A nanobody against a RING-type E3 ubiquitin transferase

A tryptophan stood out from a short helix, beside a patch of cysteine-rich loops. This was our site on the target, a RING-type E3 ubiquitin transferase from the Euphorbiaceae, and our binder was a 118-residue nanobody. Every structure and outcome here came from computation, and none was tested at the bench.

The target sequence: MDILESQSSEHIEEIFLRLPEELAGVYLEEQQKERHQREQTIRNLPPPLDYDTYKTTTSITECAICLDEFGSGDLCRLLPLCKHIYHFECINQWLLEELTCPICRSPIVNP

The starting nanobody, numbered sequentially rather than by an antibody scheme: QVKLEESGGGLVQAGGSLRLSCAASGRTFSIDIMGWFRQTPGKERELVAAINLDRGSTHYADSVKGRFTISRDNAKSTVYLQMNSLKPEDTAVYYCAAREGIGQWKYWGPGTQVTVSS

Predicted starting complex, target first:
């Protein structure tokens, strides 16, 4: 029995309360393993850099996650396959839920 | 739940214009950002434009900057995509999508076809 990744935390908690106790424990344990695996993948990405490093090589001037412009000194992450750029904190939170690019929906690493 | 319904798609000649609409219904007060994706066969959906419903800040794909404009009417829980100077490469299924805060795109419309003939 699977919990869909797209469900809100509110829906996940609701499903948890409806399951028998031992099945609820299995779902929670699997969710923790998946999150840990995503954290390992994120840790292995190229390190984040100052936006000034990317300015001359990209036309992207705002983060598509928060919709705020990049400023000088902002810590940013460039996704290595698609080359899209985001605020470091925005993309890290995003990737903990799903390892895809917010703009193109491509996997962030080769399968 | 939130339901999204697109309208305004169709066939148009290159150089022409279309305006897409996306009406949101249901628990719309929880939606912070809405946007438009497009998809051609064999490719993933890609973000075209997004708007923060409260602040009005926007994002556009480079391929549409200067030609497309996203806007909102919060009283109607609707966003629009004005598409000007259309090109054959803009041909795609356009999907409306919505998200809560900085979370993932959670809600999706069924899509509307836009076909730009040369």
């Amino acid at each position: 029995m699977d919990i869909l990744e797209s469900q809100s935390s509110e829906h996940i908690e609701e499903i948890f309360l409806r399951l028998p106790e031992e099945l609820a424990g299995v779902y929670l344990e699997e969710q923790q393993k998946e999150r840990h695996q995503r954290e390992q993948t994120i840790r292995n990405l190229p390190p984040p850099l100052d936006y000034d490093t990317y300015k001359t090589t990209t036309s992207i001037t705002e983060c598509a996650i928060c919709l705020d412009e990049f400023g000088s000194g902002d810590l940013c992450r460039l996704l290595p396959l698609c080359k899209h750029i985001y605020h470091f904190e925005c993309i890290n939170q995003w990737l903990l839920e799903e390892l895809t690019c917010p703009i193109c929906r491509s996997p962030i690493v080769n399968p | 739940q939130v339901k999204l319904e697109e309208s305004g798609g169709g066939l148009v000649q290159a150089g022409g214009s279309l305006r897409l609409s996306c009406a949101a219904s249901g628990r719309t007060f929880s939606i912070d950002i809405m946007g438009w994706f497009r998809q051609t066969p064999g490719k993933e959906r890609e973000l075209v434009a997004a708007i923060n419903l409260d602040r009005g800040s926007t994002h556009y794909a480079d391929s549409v900057k200067g030609r497309f404009t996203i806007s909102r009417d919060n009283a109607k829980s609707t966003v629009y995509l004005q598409m000007n100077s259309l090109k054959p490469e803009d041909t795609a299924v356009y999907y409306c999508a919505a998200r809560e805060g900085i979370g993932q795109w959670k809600y999706w419309g069924p899509g509307t076809q836009v076909t730009v003939s040369s």

That tryptophan, the target's Trp94, faced the binder's CDR3. CDR1 and CDR2 met the target loop from Glu62 to Asp68, while the framework lay against the target's Ile103 and Arg105. In each round, a script mutated the best design so far, the incumbent.

1. We began with p.Ile102Leu in CDR3, where the isoleucine touched the target's Ile65 and Gln93. Built from the starting design, the variant was predicted to be the stronger binder and became the incumbent. Leucine kept Ile65 and traded Gln93 for Cys66. Moving the branch away from the backbone may have eased the fit in this setting.

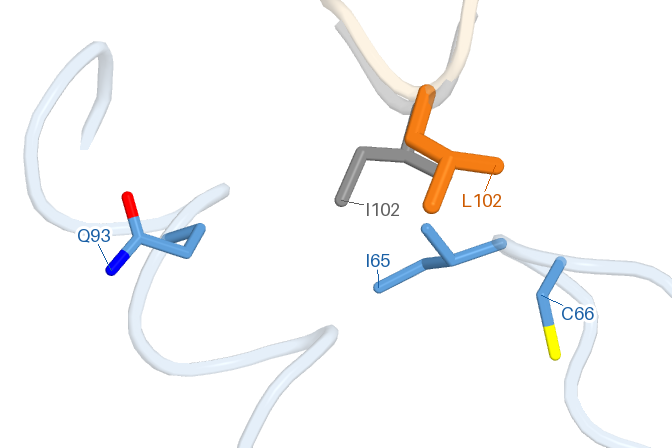
The p.Ile102Leu mutation near target Ile65, Cys66 and Gln93, with the old side chain gray, the new one orange and target residues blue. The close-ups each come from a single predicted structure, whose polar contacts are dashed; the text counts only contacts that most of the models share.

2. Next came p.Trp105Tyr, replacing a CDR3 ring that rested on the target's Trp94. Of the two designs, the model favored the variant, and we kept it. Tyrosine still met Trp94, and the binder's Gln104 gained a backbone hydrogen bond to the target's Glu97. Perhaps the smaller ring let the loop settle closer.

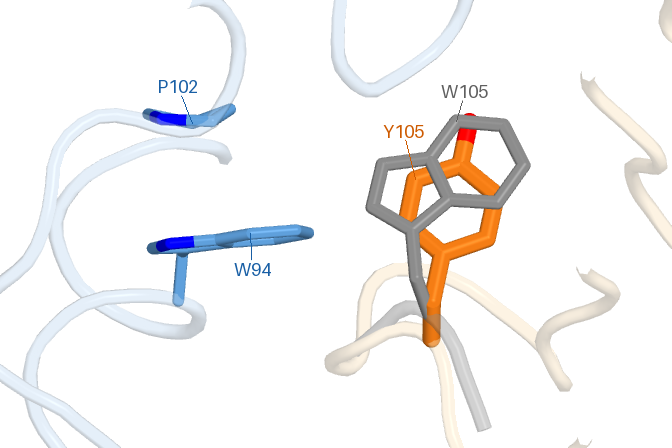
The p.Trp105Tyr mutation beside target Trp94 and Pro102.

3. In CDR2, p.His59Arg replaced a histidine that hydrogen-bonded to the target's Glu62 and touched Ala64. By the model's reckoning, the variant bound far more weakly, so the incumbent stayed. No reliable pose emerged. Arginine could pair with a glutamate in principle, but may have been too long for this spot.

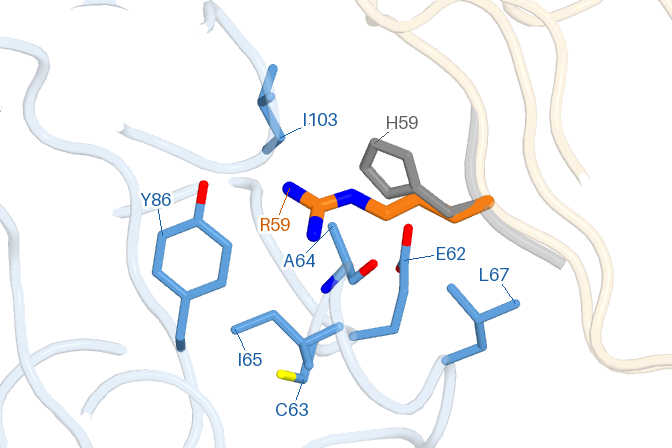
The p.His59Arg variant overlaid on the incumbent's pose, near target Glu62, Ala64 and Ile65.

4. Back in CDR3, p.Gln104Lys changed a glutamine that lay against the target's Trp94 and Glu97 and hydrogen-bonded to both. The variant was expected to bind much less strongly and was dropped. Lysine retained only the Trp94 packing, and the binder's Arg99 lost touch with that ring. A long, flexible cation apparently fitted poorly, despite the acids nearby.

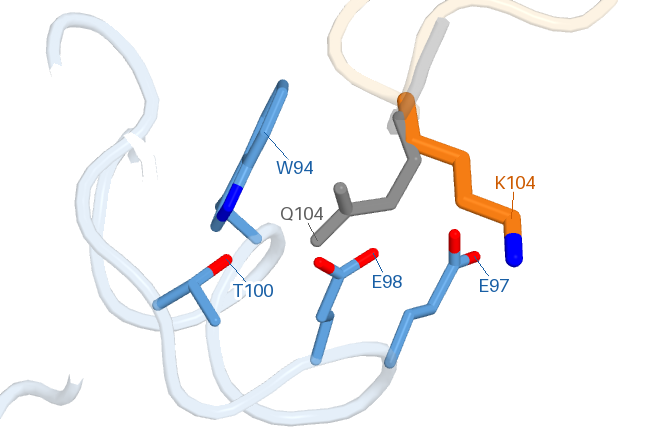
The p.Gln104Lys mutation among target Trp94, Glu97 and Glu98.

5. In CDR1, p.Ile33Leu reshaped a side chain touching the target's Cys66 and Leu67. According to the prediction, it made the binder worse at holding the target, and we discarded it. Leucine reached only Leu67, and the binder's Ser57 lost its hydrogen bond to that residue's backbone. Branching close to the backbone may suit this position better.

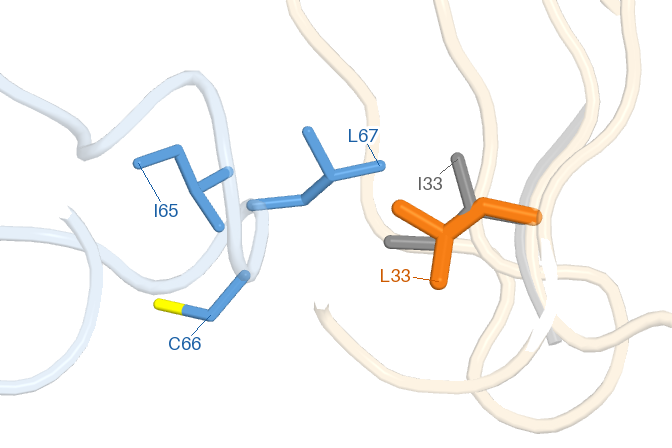
The p.Ile33Leu mutation facing target Ile65, Cys66 and Leu67.

6. With p.Gln104Pro we returned to the glutamine bonded to the target's Trp94 and Glu97. This variant of the incumbent was computed to be the stronger binder and took its place. Proline gave up both hydrogen bonds but nestled against Trp94, Glu97 and Glu98. A compact ring that stiffened the loop was plausibly worth more than those bonds.

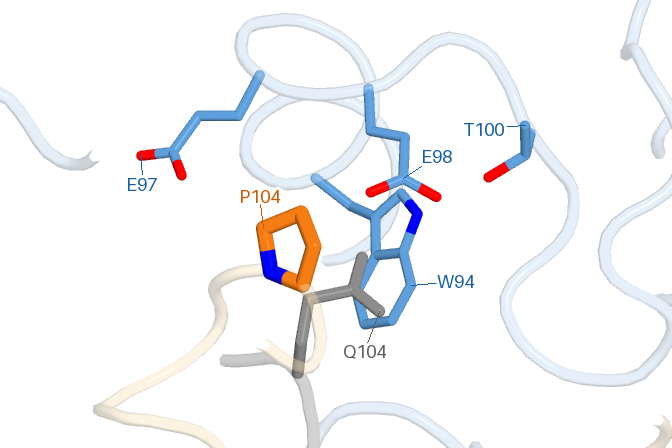
The p.Gln104Pro mutation among target Trp94, Glu97 and Glu98.

7. The p.Thr58Tyr mutation enlarged a CDR2 residue that only grazed the target's Glu62 and Leu67. Between variant and incumbent, neither was clearly the better predicted binder, so the incumbent remained. Tyrosine made the same faint contacts, suggesting that the side chain pointed mostly away from the interface.

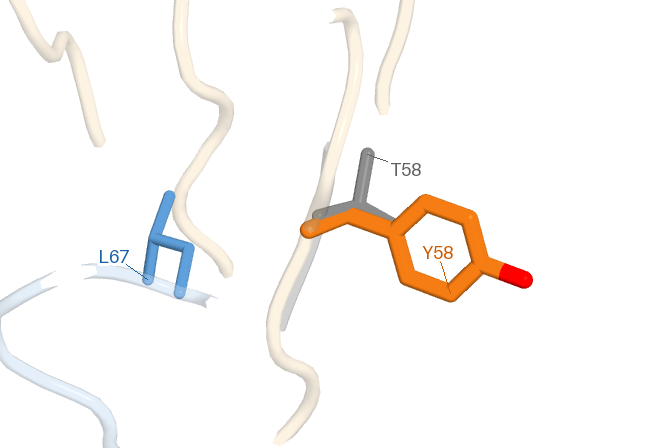
The p.Thr58Tyr mutation near target Leu67.

8. Next door, p.Ser57Val replaced a serine lying against the target's Leu67. The model rated the variant a far weaker binder, and it was set aside. Valine still touched Leu67, but the binder's Arg55 lost its hydrogen bond to the backbone of the target's Cys66. Extra bulk, with no hydroxyl to offer, probably unsettled CDR2.

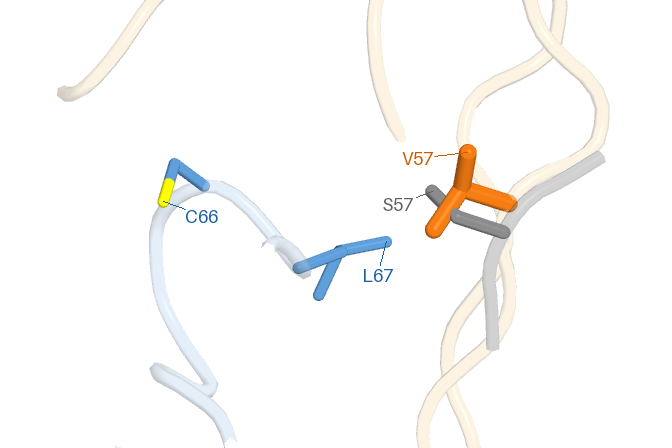
The p.Ser57Val mutation beside target Cys66 and Leu67.

9. In CDR3, p.Arg99His shortened an arginine that hydrogen-bonded to the backbone of the target's Ile65 and touched both Ile65 and Trp94. The variant was expected to bind far less strongly and was not kept. The model could not place it with confidence. Histidine presumably lacked the reach to bridge the target's loop and helix.

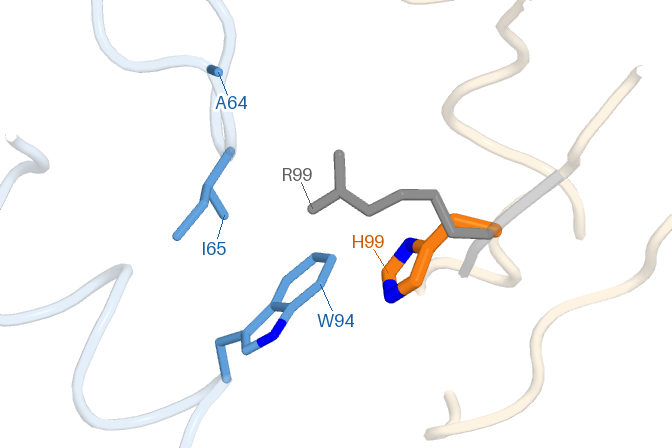
The p.Arg99His variant overlaid on the incumbent's pose, near target Ala64, Ile65 and Trp94.

10. Then p.Arg99Tyr put a larger ring at that same bridge between the target's Ile65 and Trp94. The prediction was a much poorer hold on the target, and the incumbent stood. Again the pose was uncertain. A rigid phenol likely could not imitate arginine's flexible stem and hydrogen-donating tip.

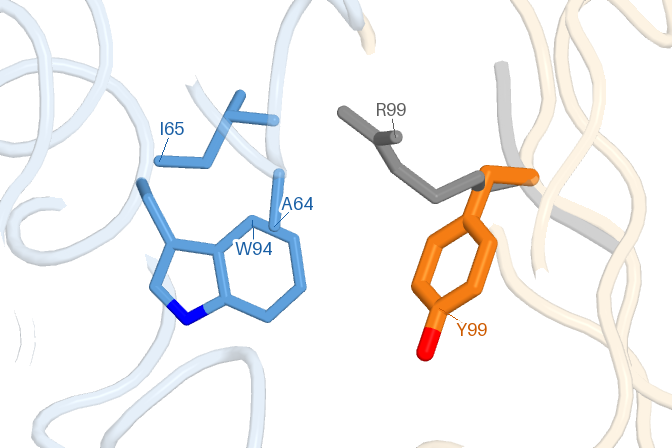
The p.Arg99Tyr variant overlaid on the incumbent's pose, near target Ala64, Ile65 and Trp94.

11. With p.Thr58Val, the CDR2 threonine skimming the target's Glu62 and Leu67 exchanged its hydroxyl for a methyl. The resulting design was modelled as neither stronger nor weaker, so we kept threonine. Contact remained marginal, as one would expect at the rim of an interface.

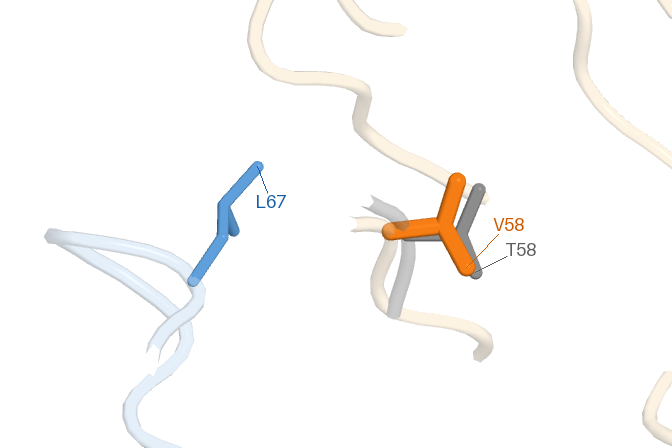
The p.Thr58Val mutation near target Leu67.

12. In p.Arg55Lys + p.Lys106Arg, two basic residues changed together. CDR2's Arg55 had bonded to the target's Cys66 backbone and formed a salt bridge with Asp68, while CDR3's Lys106 had no lasting contact. Neither design emerged as the better predicted binder, and the incumbent stayed. Lys55 kept only the salt bridge, while Arg106 formed a new one with the target's Glu97. Loss and gain may have cancelled.

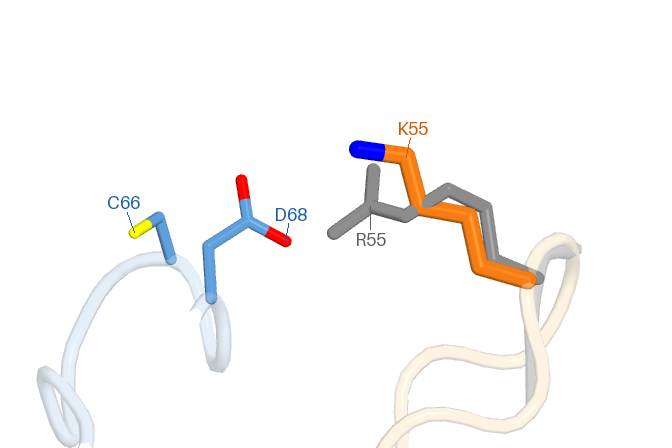
The p.Arg55Lys mutation beside target Cys66 and Asp68.

13. The p.Lys106Asp mutation reversed the charge of that unengaged CDR3 lysine. By the model's reckoning this was a weaker binder, and we dropped it. Aspartate found no steady partner either, so contacts did not explain the result. Repulsion from the target's Glu97 was one possibility.

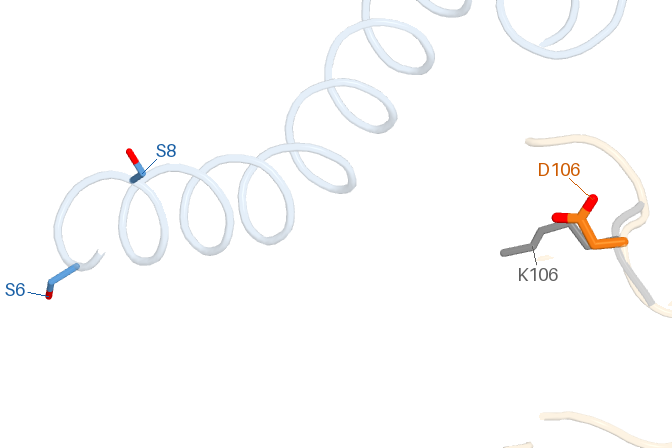
The p.Lys106Asp mutation with target Ser6 and Ser8.

14. With p.Ser57Trp we revisited the CDR2 serine against the target's Leu67. The variant was expected to bind far more weakly and was rejected. Tryptophan touched Leu67 and Asp68, but the binder's Arg55 lost its bonds to the target's Cys66 and Asp68, and its Leu102 slipped off Cys66. As with valine, crowding seemed the likely cause.

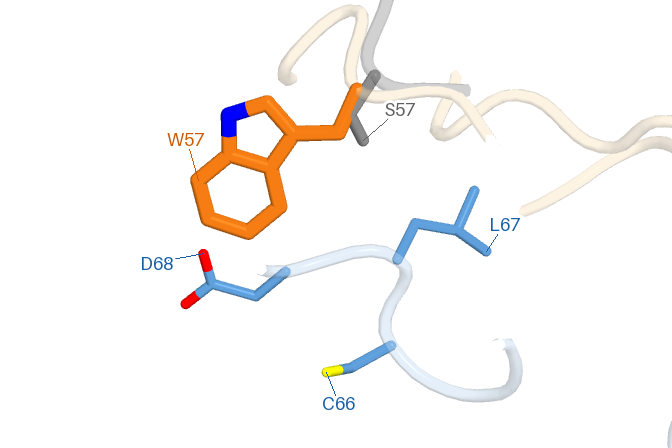
The p.Ser57Trp mutation beside target Cys66, Leu67 and Asp68.

15. In CDR3, p.Arg99Ile + p.Tyr105Phe altered the arginine spanning the target's Ile65 and Trp94, and the tyrosine on Trp94. According to the prediction, the pair greatly weakened the binder's hold, so neither was kept. No trustworthy pose was found. Given rounds 9 and 10, losing arginine could have sufficed, leaving phenylalanine's effect unknown.

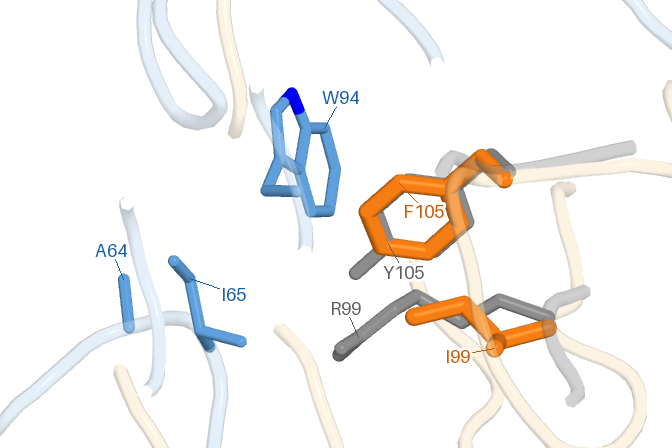
The p.Arg99Ile + p.Tyr105Phe variant overlaid on the incumbent's pose, near target Ala64, Ile65 and Trp94.

16. The pair p.Ile33Val + p.Gly103Ser trimmed the CDR1 residue on the target's Leu67 and extended a CDR3 glycine that brushed Trp94 and Glu97. This variant was predicted to be the stronger binder and became the incumbent. Valine kept Leu67, and serine hydrogen-bonded to Glu97. The binder's Glu44 also gained a salt bridge to the target's Arg105, and its Arg99 a hydrogen bond to the target's Ala64 backbone. The interface may have seated better overall, though neither mutation could be credited alone.

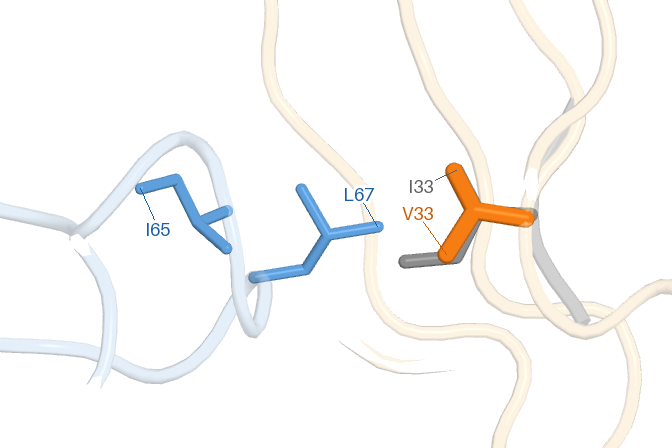
The p.Ile33Val mutation facing target Ile65 and Leu67.

17. Next, p.Leu102Phe enlarged the CDR3 leucine, which by then touched the target's Ile65, Cys90 and Gln93. The model preferred neither design, and leucine stayed. Phenylalanine kept those contacts and added Cys66, suggesting that the patch had room for a ring but little reward for one.

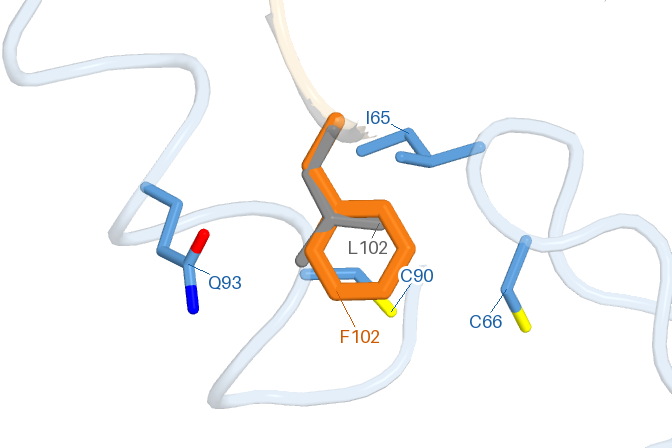
The p.Leu102Phe mutation among target Ile65, Cys66, Cys90 and Gln93.

18. In CDR3, p.Arg99Val + p.Ser103Phe replaced the arginine bonded to the target's Ala64 and Ile65 backbone and the serine bonded to Glu97. The model judged the variant a far weaker binder, and we discarded it. Its pose was unresolved. Neither new side chain could make those hydrogen bonds, though arginine's loss alone might have explained the result.

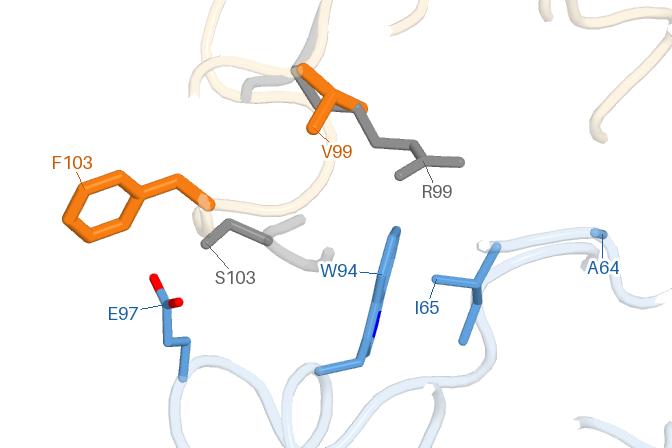
The p.Arg99Val + p.Ser103Phe variant overlaid on the incumbent's pose, near target Ala64, Ile65, Trp94 and Glu97.

19. The p.Leu102Ile mutation restored the original residue where leucine met the target's Ile65, Cys90 and Gln93. The variant was expected to bind about as strongly, and the incumbent stayed. Isoleucine kept Ile65 and Gln93 but missed Cys90. Leucine's advantage in round 1 may therefore have depended on neighbors that had since changed.

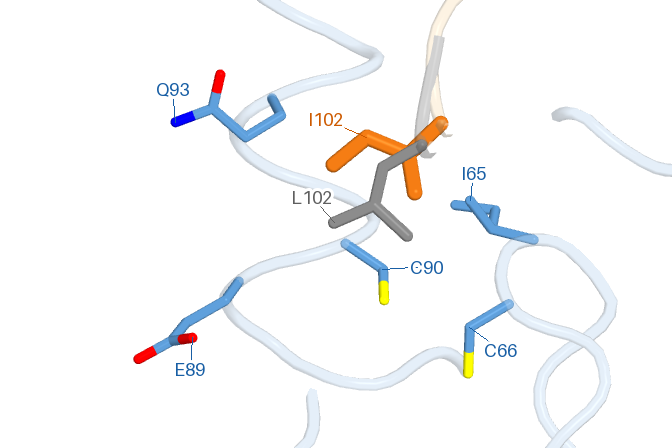
The p.Leu102Ile mutation among target Ile65, Cys90 and Gln93.

The overall best was the design from round 16, carrying p.Ile33Val + p.Ile102Leu + p.Gly103Ser + p.Gln104Pro + p.Trp105Tyr. It was predicted to bind far better than the starting nanobody, with a confidently modelled interface.

Its sequence: QVKLEESGGGLVQAGGSLRLSCAASGRTFSIDVMGWFRQTPGKERELVAAINLDRGSTHYADSVKGRFTISRDNAKSTVYLQMNSLKPEDTAVYYCAAREGLSPYKYWGPGTQVTVSS

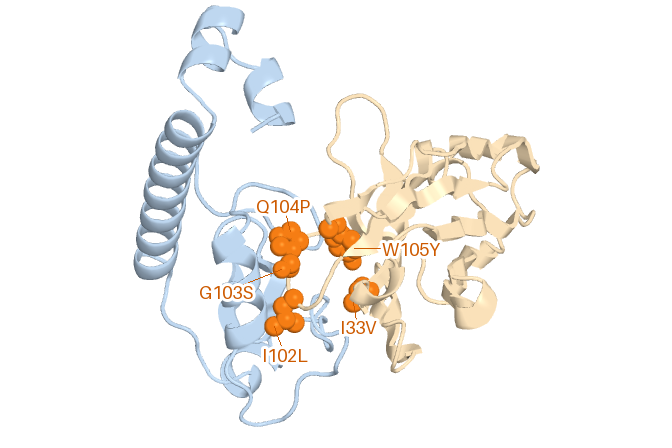
The final complex, with the target pale blue, the binder pale orange and side chains that differ from the start as orange spheres.

So what did this target want? The predictions favored an arginine at binder position 99, bonding to the target's Ala64 and Ile65 backbone while leaning on Trp94. Around the target's helix, they favored compact Pro104 and aromatic Tyr105 in the binder, with a hydrophobic residue at 102, where leucine, isoleucine and phenylalanine ended up comparable. The binder's Ser103, bonded to the target's Glu97, was favored in company with Val33 on the target's Leu67.

In CDR2, the predictions supported a small serine at 57, histidine at 59 for the target's Glu62, and a positive charge at 55 for Asp68, while position 58 was tolerant. In the framework, Leu47 held the target's Ile103, and Phe37, Glu44 and Trp108 met its Arg105, although none was varied. The models argued against leucine at binder position 33, bulk at 57, arginine at 59, lysine at 104, aspartate at 106 and, most consistently, giving up Arg99.